The target is a DNA primase/polymerase bifunctional N-terminal domain-containing protein, possibly just one domain of it.

Target sequence: MNTESDEVNLDEPPPAPEVSAAAEIPDWVPSTGIQLRKAGVQFDAVRVDGDEGRAAADRLARMTGGAPGPVVEEANGNRAVYFLVPVGATSHRVWPPGVTRLASGPGRIAFIPVPALNGRTWPLTWRYRPTGRDHFVHALLLKAALHPEE

The site consists mostly of strands, including I34–L36 and R108–F111, together with nearby loop residues. The binder is a nanobody (VHH).

Starting sequence: EVQLLESGGGEVQPGGSLRLSCAASGFTFSDYLMSWYRQAPGKQREWVSTINPIGATAYAESVKGRFTISRDNAKNTLYLQMSSLRAEDTAVYYCAKDIGGNLDVDLDDFDYWGQGTLVTVKP

Predicted complex (target, then binder):
Amino acid sequence: MNTESDEVNLDEPPPAPEVSAAAEIPDWVPSTGIQLRKAGVQFDAVRVDGDEGRAAADRLARMTGGAPGPVVEEANGNRAVYFLVPVGATSHRVWPPGVTRLASGPGRIAFIPVPALNGRTWPLTWRYRPTGRDHFVHALLLKAALHPEE
Amino acid sequence: EVQLLESGGGEVQPGGSLRLSCAASGFTFSDYLMSWYRQAPGKQREWVSTINPIGATAYAESVKGRFTISRDNAKNTLYLQMSSLRAEDTAVYYCAKDIGGNLDVDLDDFDYWGQGTLVTVKP
């Protein structure tokens, strides 16, 4: 005979779930499909194509205990790998040949493709998912991952 | 050598429509972002729209909802469908092979603009 009025038993939500829950999805990640994001707003990017980009991503993950920051990969075409870095983090650094810096500046606008976490996003997928709104790839560590020792 | 040839400009009344085309050659068109820029008399060149190889698009706020960028990779052709044209859209429109904001690109990319096509919207 209890048609509950649930307000009393929900006086406080449980402690926030682990930070991997949906509440941790950055607002710059689209809910569906793929969206172009303008560099210089939430992040900039470094692009490295093919197997070299993938190997660098995995080295970076090992250097960071499995949490390298957000890395997007493209399955076809140039097979690009995009490392999402803080705005301005590619400036004032020398990058190896074959690396593309994606940053906006006066008269130049860069766009970075970002897939949703789930659903139909082919040819893009997250090689390493974002783990927090402001956790980006550390540019100096990425540079080290692009220049491995022998 | 990169060549970009814009066409389809002309004179229109306010509220009219035009479709610009850009024929591309000298590079693997399907691998690159392609953009439209415009330059009004006495003003700096401004970005209008970009489309990437898989068809994702972005637009300047001033043209959103009125302009549509598209590409035909089989024909190496970029398009800009313009509608609801206004006097402030009067400009020379340029097709660009877009380097995606790569600040380290060699100066050899000097020729990634065409000569442009003039769009005049009568006051």
């Amino acid at each position: 005979m209890n048609t509950e009025s649930d307000e009393v038993n929900l006086d406080e939500p449980p402690p926030a779930p682990e930070v991997s829950a949906a509440a941790e999805i950055p607002d710059w990640v689209p809910s569906t499909g793929i969206q172009l994001r303008k560099a210089g707003v939430q992040f900039d990017a470094v692009r490295v194509d093919g197997d070299e980009g993938r190997a660098a991503a995995d080295r970076l993950a090992r250097m960071t205990g499995g949490a390298p920051g957000p890395v997007v990969e493209e399955a076809n075409g140039n097979r690009a790998v995009y490392f999402l870095v803080p705005v301005g983090a590619t400036s004032h650094r020398v990058w190896p040949p074959g690396v593309t810096r994606l940053a906006s500046g006066p008269g130049r606008i860069a766009f970075i493709p970002v897939p949703a976490l789930n659903g139909r996003t082919w040819p893009l997928t997250w090689r390493y998912r974002p783990t927090g709104r402001d956790h980006f790839v550390h540019a100096l560590l990425l540079k080290a991952a692009l220049h491995p020792e022998e | 050598e990169v060549q970009l040839l814009e066409s389809g400009g002309g004179e229109v009344q306010p509220g009219g429509s035009l479709r610009l085309s850009c024929a591309a050659s000298g590079f693997t068109f399907s691998d690159y972002l392609m953009s439209w820029y415009r330059q009004a008399p006495g003003k700096q060149r401004e970005w209008v729209s970009t489309i990437n190889p898989i068809g994702a698009t972005a637009y300047a706020e001033s043209v959103k909802g009125r302009f549509t960028i598209s590409r035909d990779n089989a024909k190496n052709t970029l398009y800009l469908q313009m509608s609801s044209l206004r006097a402030e859209d009067t400009a020379v429109y340029y097709c660009a092979k877009d380097i995606g904001g790569n600040l380290d690109v060699d100066l050899d990319d000097f020729d990634y603009w065409g000569q442009g096509t003039l769009v005049t919207v009568k006051p």

Residues are numbered sequentially along each chain, without an antibody numbering scheme. However plausible, all structures and binding effects here are predicted, not measured.

## Mutant 1: N102S+L103D

N102S+L103D changes neighboring CDR3 residues of the starting design, which has no reliable pose from which to read contacts. The ranking is essentially unchanged. The mutant cannot be placed confidently either, so a more polar loop appears insufficient, and the start remains the current lead.

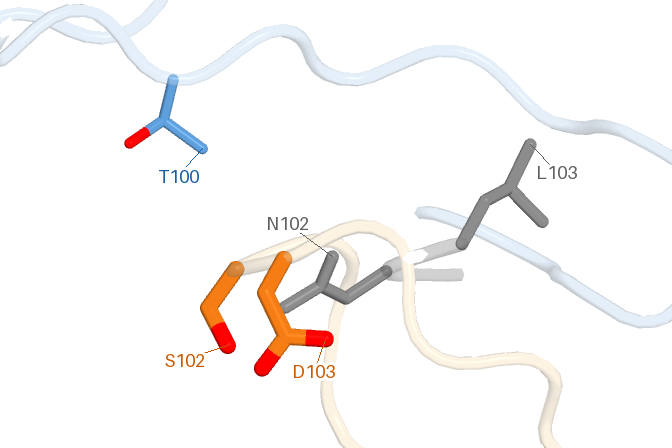
N102S+L103D near target T100, with the old binder overlaid on the new pose, old side chains in gray, new ones in orange and target residues in blue. The close-ups each come from a single predicted structure, whose polar contacts are dashed; a bond that most other predictions lack is treated as absent in the text.

## Mutant 2: L103G+V105I

L103G+V105I removes one CDR3 side chain and enlarges another, neither with defined contacts so far. The calculation strongly favors the pair, which becomes the current lead. Binder G103 and I105 form backbone hydrogen bonds with target F111 and I109, respectively, as in strand pairing. Glycine may let the loop settle against the target strand, though this comparison cannot divide the credit.

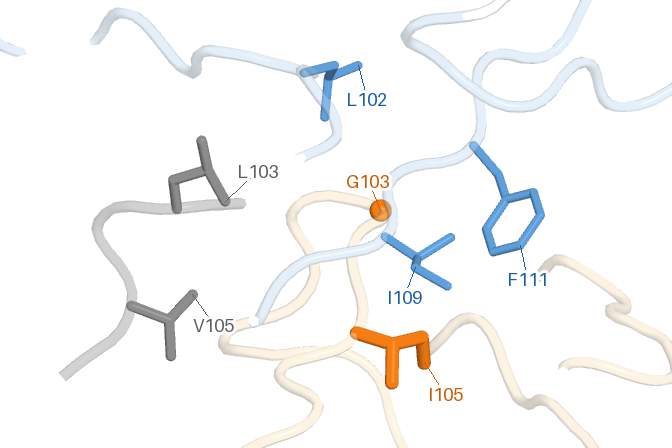
L103G+V105I with target L102, I109 and F111, the old binder overlaid on the new pose.

## Mutant 3: P53Y

P53Y replaces a CDR2 proline that makes no consistent contact with the target. The mutant ranks higher and is carried forward. Y53 rests against target E74 and hydrogen-bonds to it, suggesting that tyrosine supplies the reach and the donor group that proline lacks.

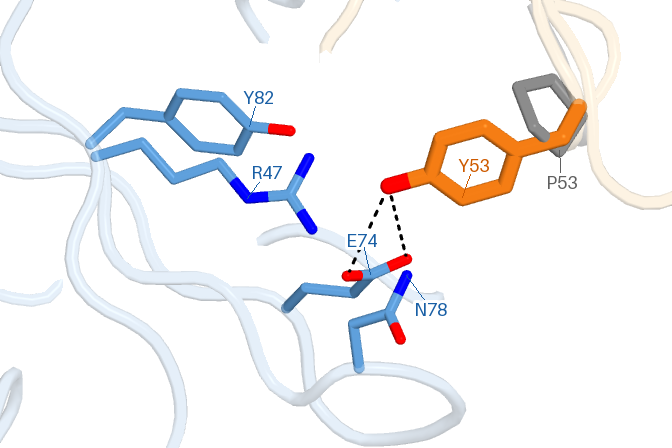
P53Y with target R47, E74, N78 and Y82.

## Mutant 4: L107Y

In CDR3, L107Y alters a leucine that lies against target G107 and I109 and shares a backbone hydrogen bond with G107. The result ranks far lower. Y107 holds no lasting contact, and the salt bridge from binder D106 to target R108 disappears. The larger, rigid side chain probably fits poorly and dislodges this end of the loop.

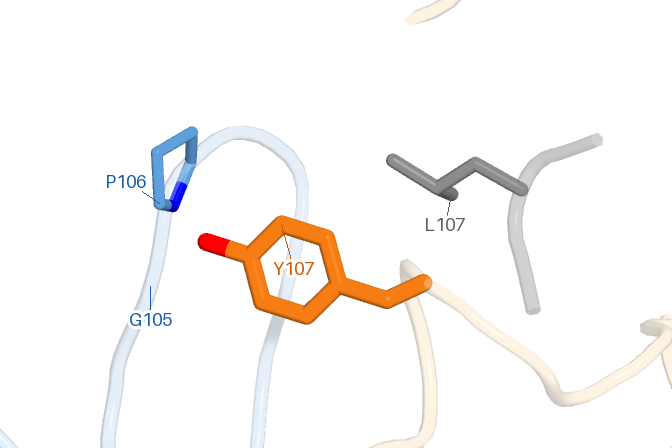
L107Y near target G105 and P106, the old binder overlaid on the new pose.

## Mutant 5: L33Y+I105L

L33Y+I105L changes a CDR1 leucine touching target F111 and the CDR3 isoleucine paired with target I109. This combination is strongly disfavored. In a shifted pose, Y33 only grazes the target, L105 meets target R108, and binder T57 loses its backbone bond to target L36. Extra bulk at 33 or altered branching at 105 could be responsible.

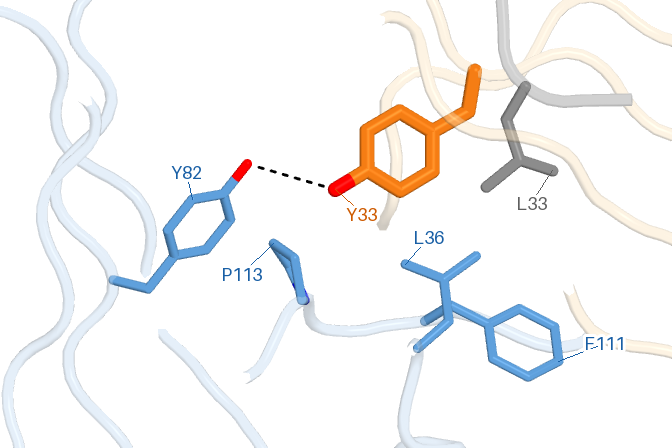
L33Y with target L36, Y82, F111 and P113.

## Mutant 6: G103M

G103M adds a long side chain to the glycine whose backbone bonds to target F111. It ranks far below the current lead. Methionine keeps that bond and contacts target L102, F111 and P113, but binder N102 leaves target T100 and the D106 salt bridge breaks. Accommodating the side chain seems to cost the surrounding loop more than the added packing returns.

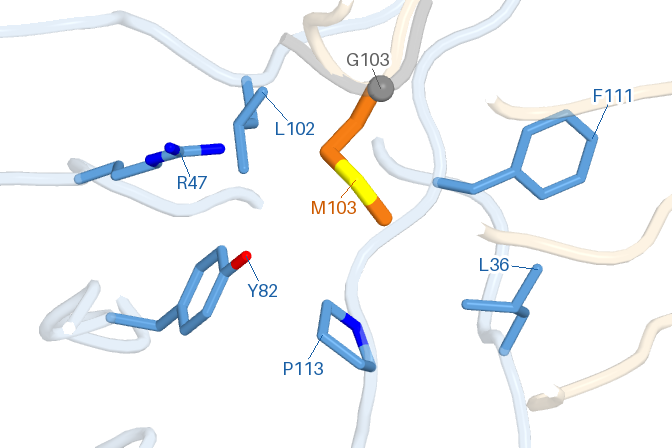
G103M with target L36, R47, Y82, L102, F111 and P113.

## Mutant 7: L33D+A58S

L33D+A58S puts polar groups where binder L33 meets target F111 and CDR2 residue A58 meets target L36. The calculation disfavors this by a wide margin. S58 touches both target residues, but D33 hardly reaches F111, the pose moves, and T57 loses its backbone bond. A charge beside the aromatic ring is a likely liability, although serine may contribute.

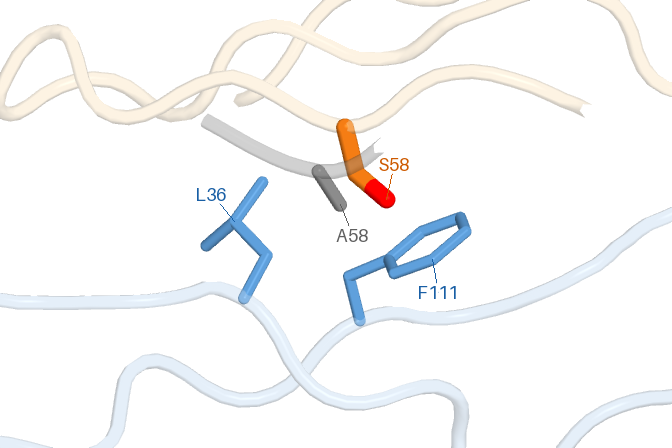
A58S with target L36 and F111.

## Mutant 8: G103A+D108S

G103A+D108S changes the glycine paired with target F111 and a CDR3 aspartate that just brushes target G107. The pair ranks much lower. The binder shifts, leaving A103 without its backbone bond and only skimming target R101 and R108, while S108 has no stable partner. Even a methyl group may be too much at 103, consistent with G103M, but its effect is not isolated.

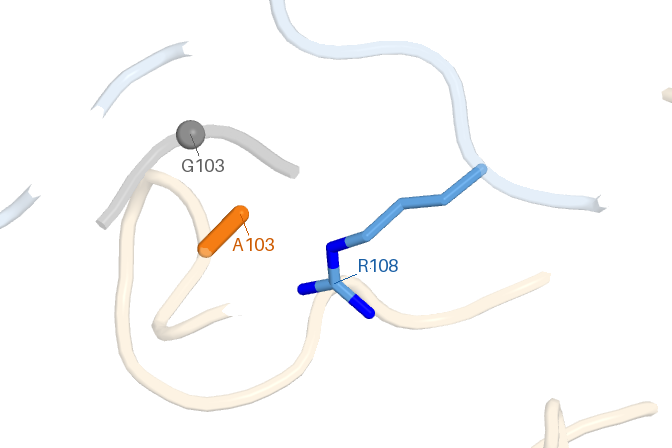
G103A near target R108, the old binder overlaid on the new pose.

## Mutant 9: I105V

I105V restores the starting valine at the position backbone-bonded to target I109. The calculation disfavors it. The bond survives, but binder D104 loses its packing against target R108, and D106 its salt bridge. Isoleucine's extra carbon may help seat the neighboring residues.

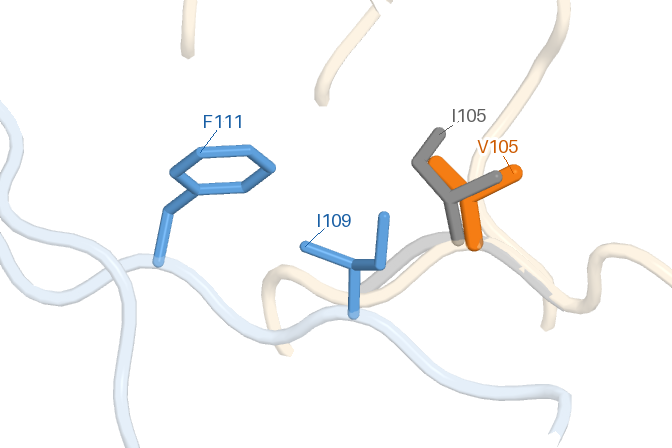
I105V with target I109 and F111.

## Mutant 10: D104Y

D104Y replaces a CDR3 aspartate that contacts target R108 and A110 and forms a salt bridge with R108. It is favored and becomes the current lead. Y104 keeps both packing partners, and binder L107 now also touches R108, although neither 104 nor D106 retains a salt bridge. A broad ring against the arginine and alanine may be worth more than ion pairs that compete with water.

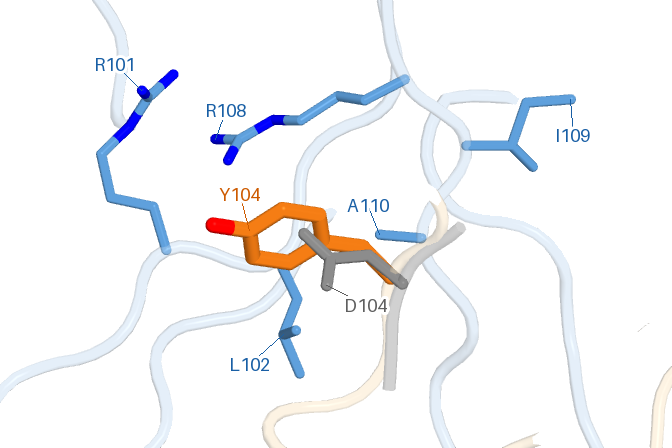
D104Y with target R101, L102, R108, I109 and A110.

## Mutant 11: Y53P+G103L

Y53P+G103L returns to the starting residues at positions hydrogen-bonded to target E74 and F111. The mutant ranks far lower, and its placement on the target becomes uncertain. Y104 and I105 apparently cannot hold the pose by themselves, and the earlier single mutations at 53 and 103 suggest that both reversions contribute.

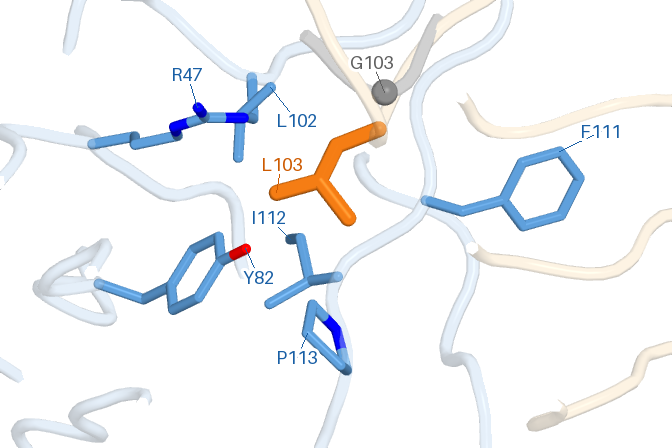
G103L with target R47, Y82, L102, F111, I112 and P113.

## Mutant 12: L33D+A56S

L33D+A56S alters the leucine against target F111 and a CDR2 alanine lying along target I34, Q35 and L36. The calculation strongly disfavors it. D33 has no persistent contact, S56 keeps only I34 and L36, and binder I54 parts from target I34 and L124. New hydrogen bonds from binder N102 to target R47 and Y82 do not compensate. Both L33D mutants fare poorly, which points toward the aspartate without isolating it.

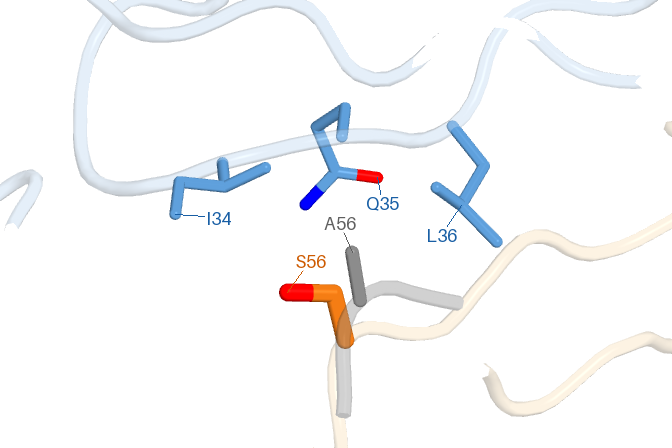
A56S with target I34, Q35 and L36.

## Mutant 13: I105Q

I105Q places a polar amide on the residue paired with target I109. This ranks lower than the current lead. The backbone bond persists, while binder L107 loses touch with target R108. As with valine, the contacts explain little, though isoleucine's particular nonpolar shape may support the loop.

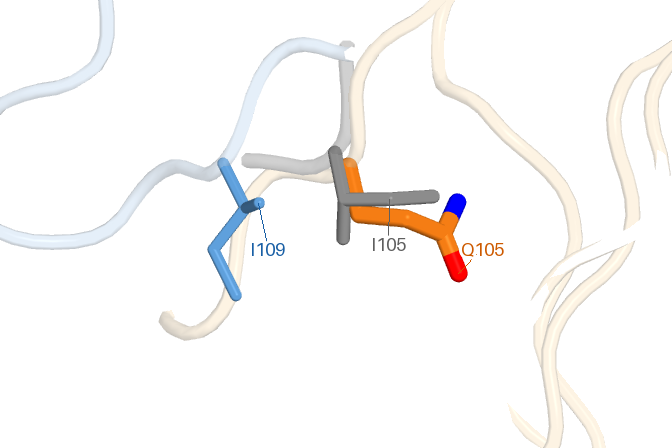
I105Q with target I109.

## Mutant 14: S35N

S35N enlarges a CDR1 serine in only glancing contact with target F111. The mutation is heavily disfavored. N35 remains just as marginal, and binder Y104 gains a hydrogen bond to the backbone of target R101, but binder Y37, I54 and L107 lose contact with target I109, I34 and R108, respectively. The local contacts give no clear cause; asparagine may crowd its binder neighbors.

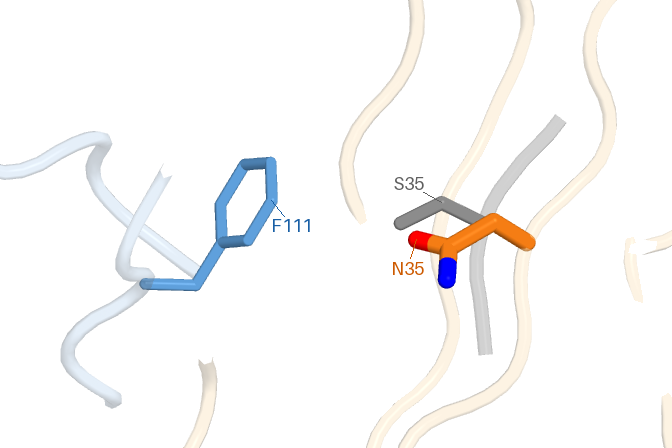
S35N with target F111.

## Mutant 15: I105V+L107E

I105V+L107E shortens the residue paired with target I109 and puts a charge where leucine covers target G107, R108 and I109. Together they rank far lower. Both backbone bonds remain, but E107 touches only G107 and forms no salt bridge with R108. I105V alone costs less in an earlier lead, so lost nonpolar packing at 107 probably adds to the penalty.

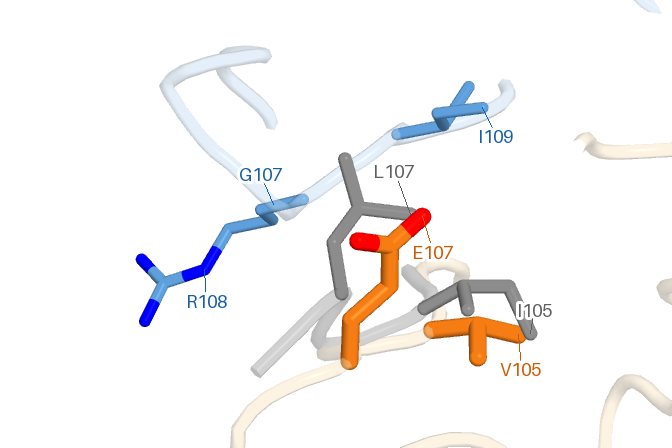
I105V+L107E with target G107, R108 and I109.

## Mutant 16: L107F

L107F substitutes an aromatic ring for the same leucine against target G107–I109. The calculation favors the current lead over it. F107 preserves the backbone bond and the contacts with G107 and I109, but misses R108. Its milder penalty compared with tyrosine or the glutamate mutant suggests that nonpolar character helps, while leucine's shape fits best.

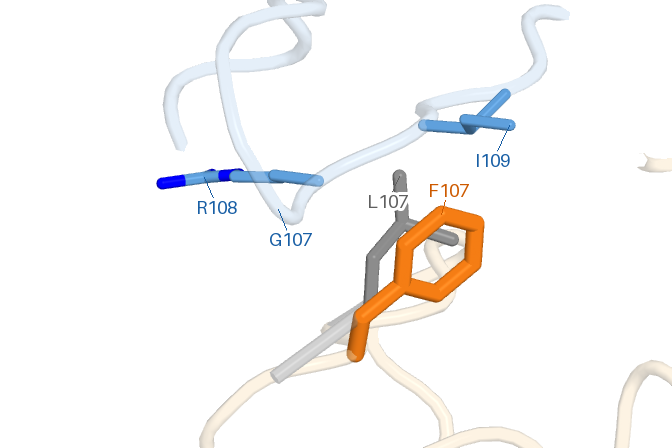
L107F with target G107, R108 and I109.

## The final design and what the target wants

The best design is mutant 10, carrying P53Y+L103G+D104Y+V105I. It ranks far higher than the start, and its interface is predicted with confidence.

Final sequence: EVQLLESGGGEVQPGGSLRLSCAASGFTFSDYLMSWYRQAPGKQREWVSTINYIGATAYAESVKGRFTISRDNAKNTLYLQMSSLRAEDTAVYYCAKDIGGNGYIDLDDFDYWGQGTLVTVKP

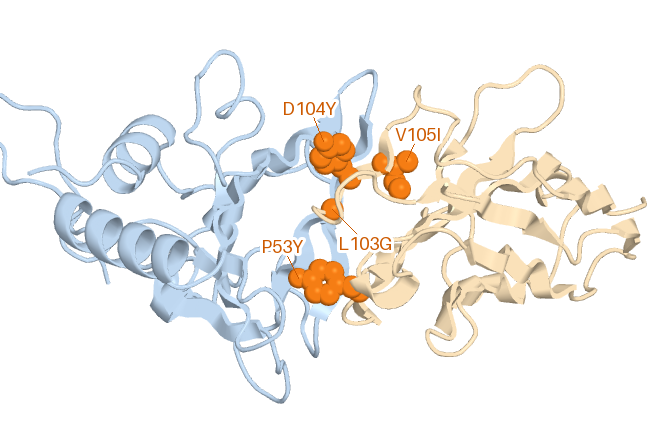
The final complex, with the target in pale blue, the binder in pale orange and side chains that differ from the start as orange spheres.

The predictions favor a binder that pairs its backbone with the target's: CDR3 residues 103, 105 and 107 with target F111, I109 and G107, and CDR2 residue T57 with target L36. Among the side chains tried, they prefer glycine at 103, tyrosine at 104, isoleucine at 105 and leucine at 107, plus tyrosine at 53 to reach target E74.

Largely nonpolar packing surrounds these bonds. Binder L33, T50 and framework W47 cover target F111, framework Y37 meets target I109, and binder I54, A56 and A58 lie along target I34–L36. The calculations support keeping leucine at 33 and alanine at 56 and 58, though that evidence comes only from paired mutations.

They argue against adding a side chain at 103, enlarging S35 to asparagine, shortening I105 or making it polar, and placing rings or negative charges at 33 or 107. An added contact or salt bridge is no guarantee of better predicted binding, so each mutation is best judged by whether the rest of CDR2 and CDR3 stays seated.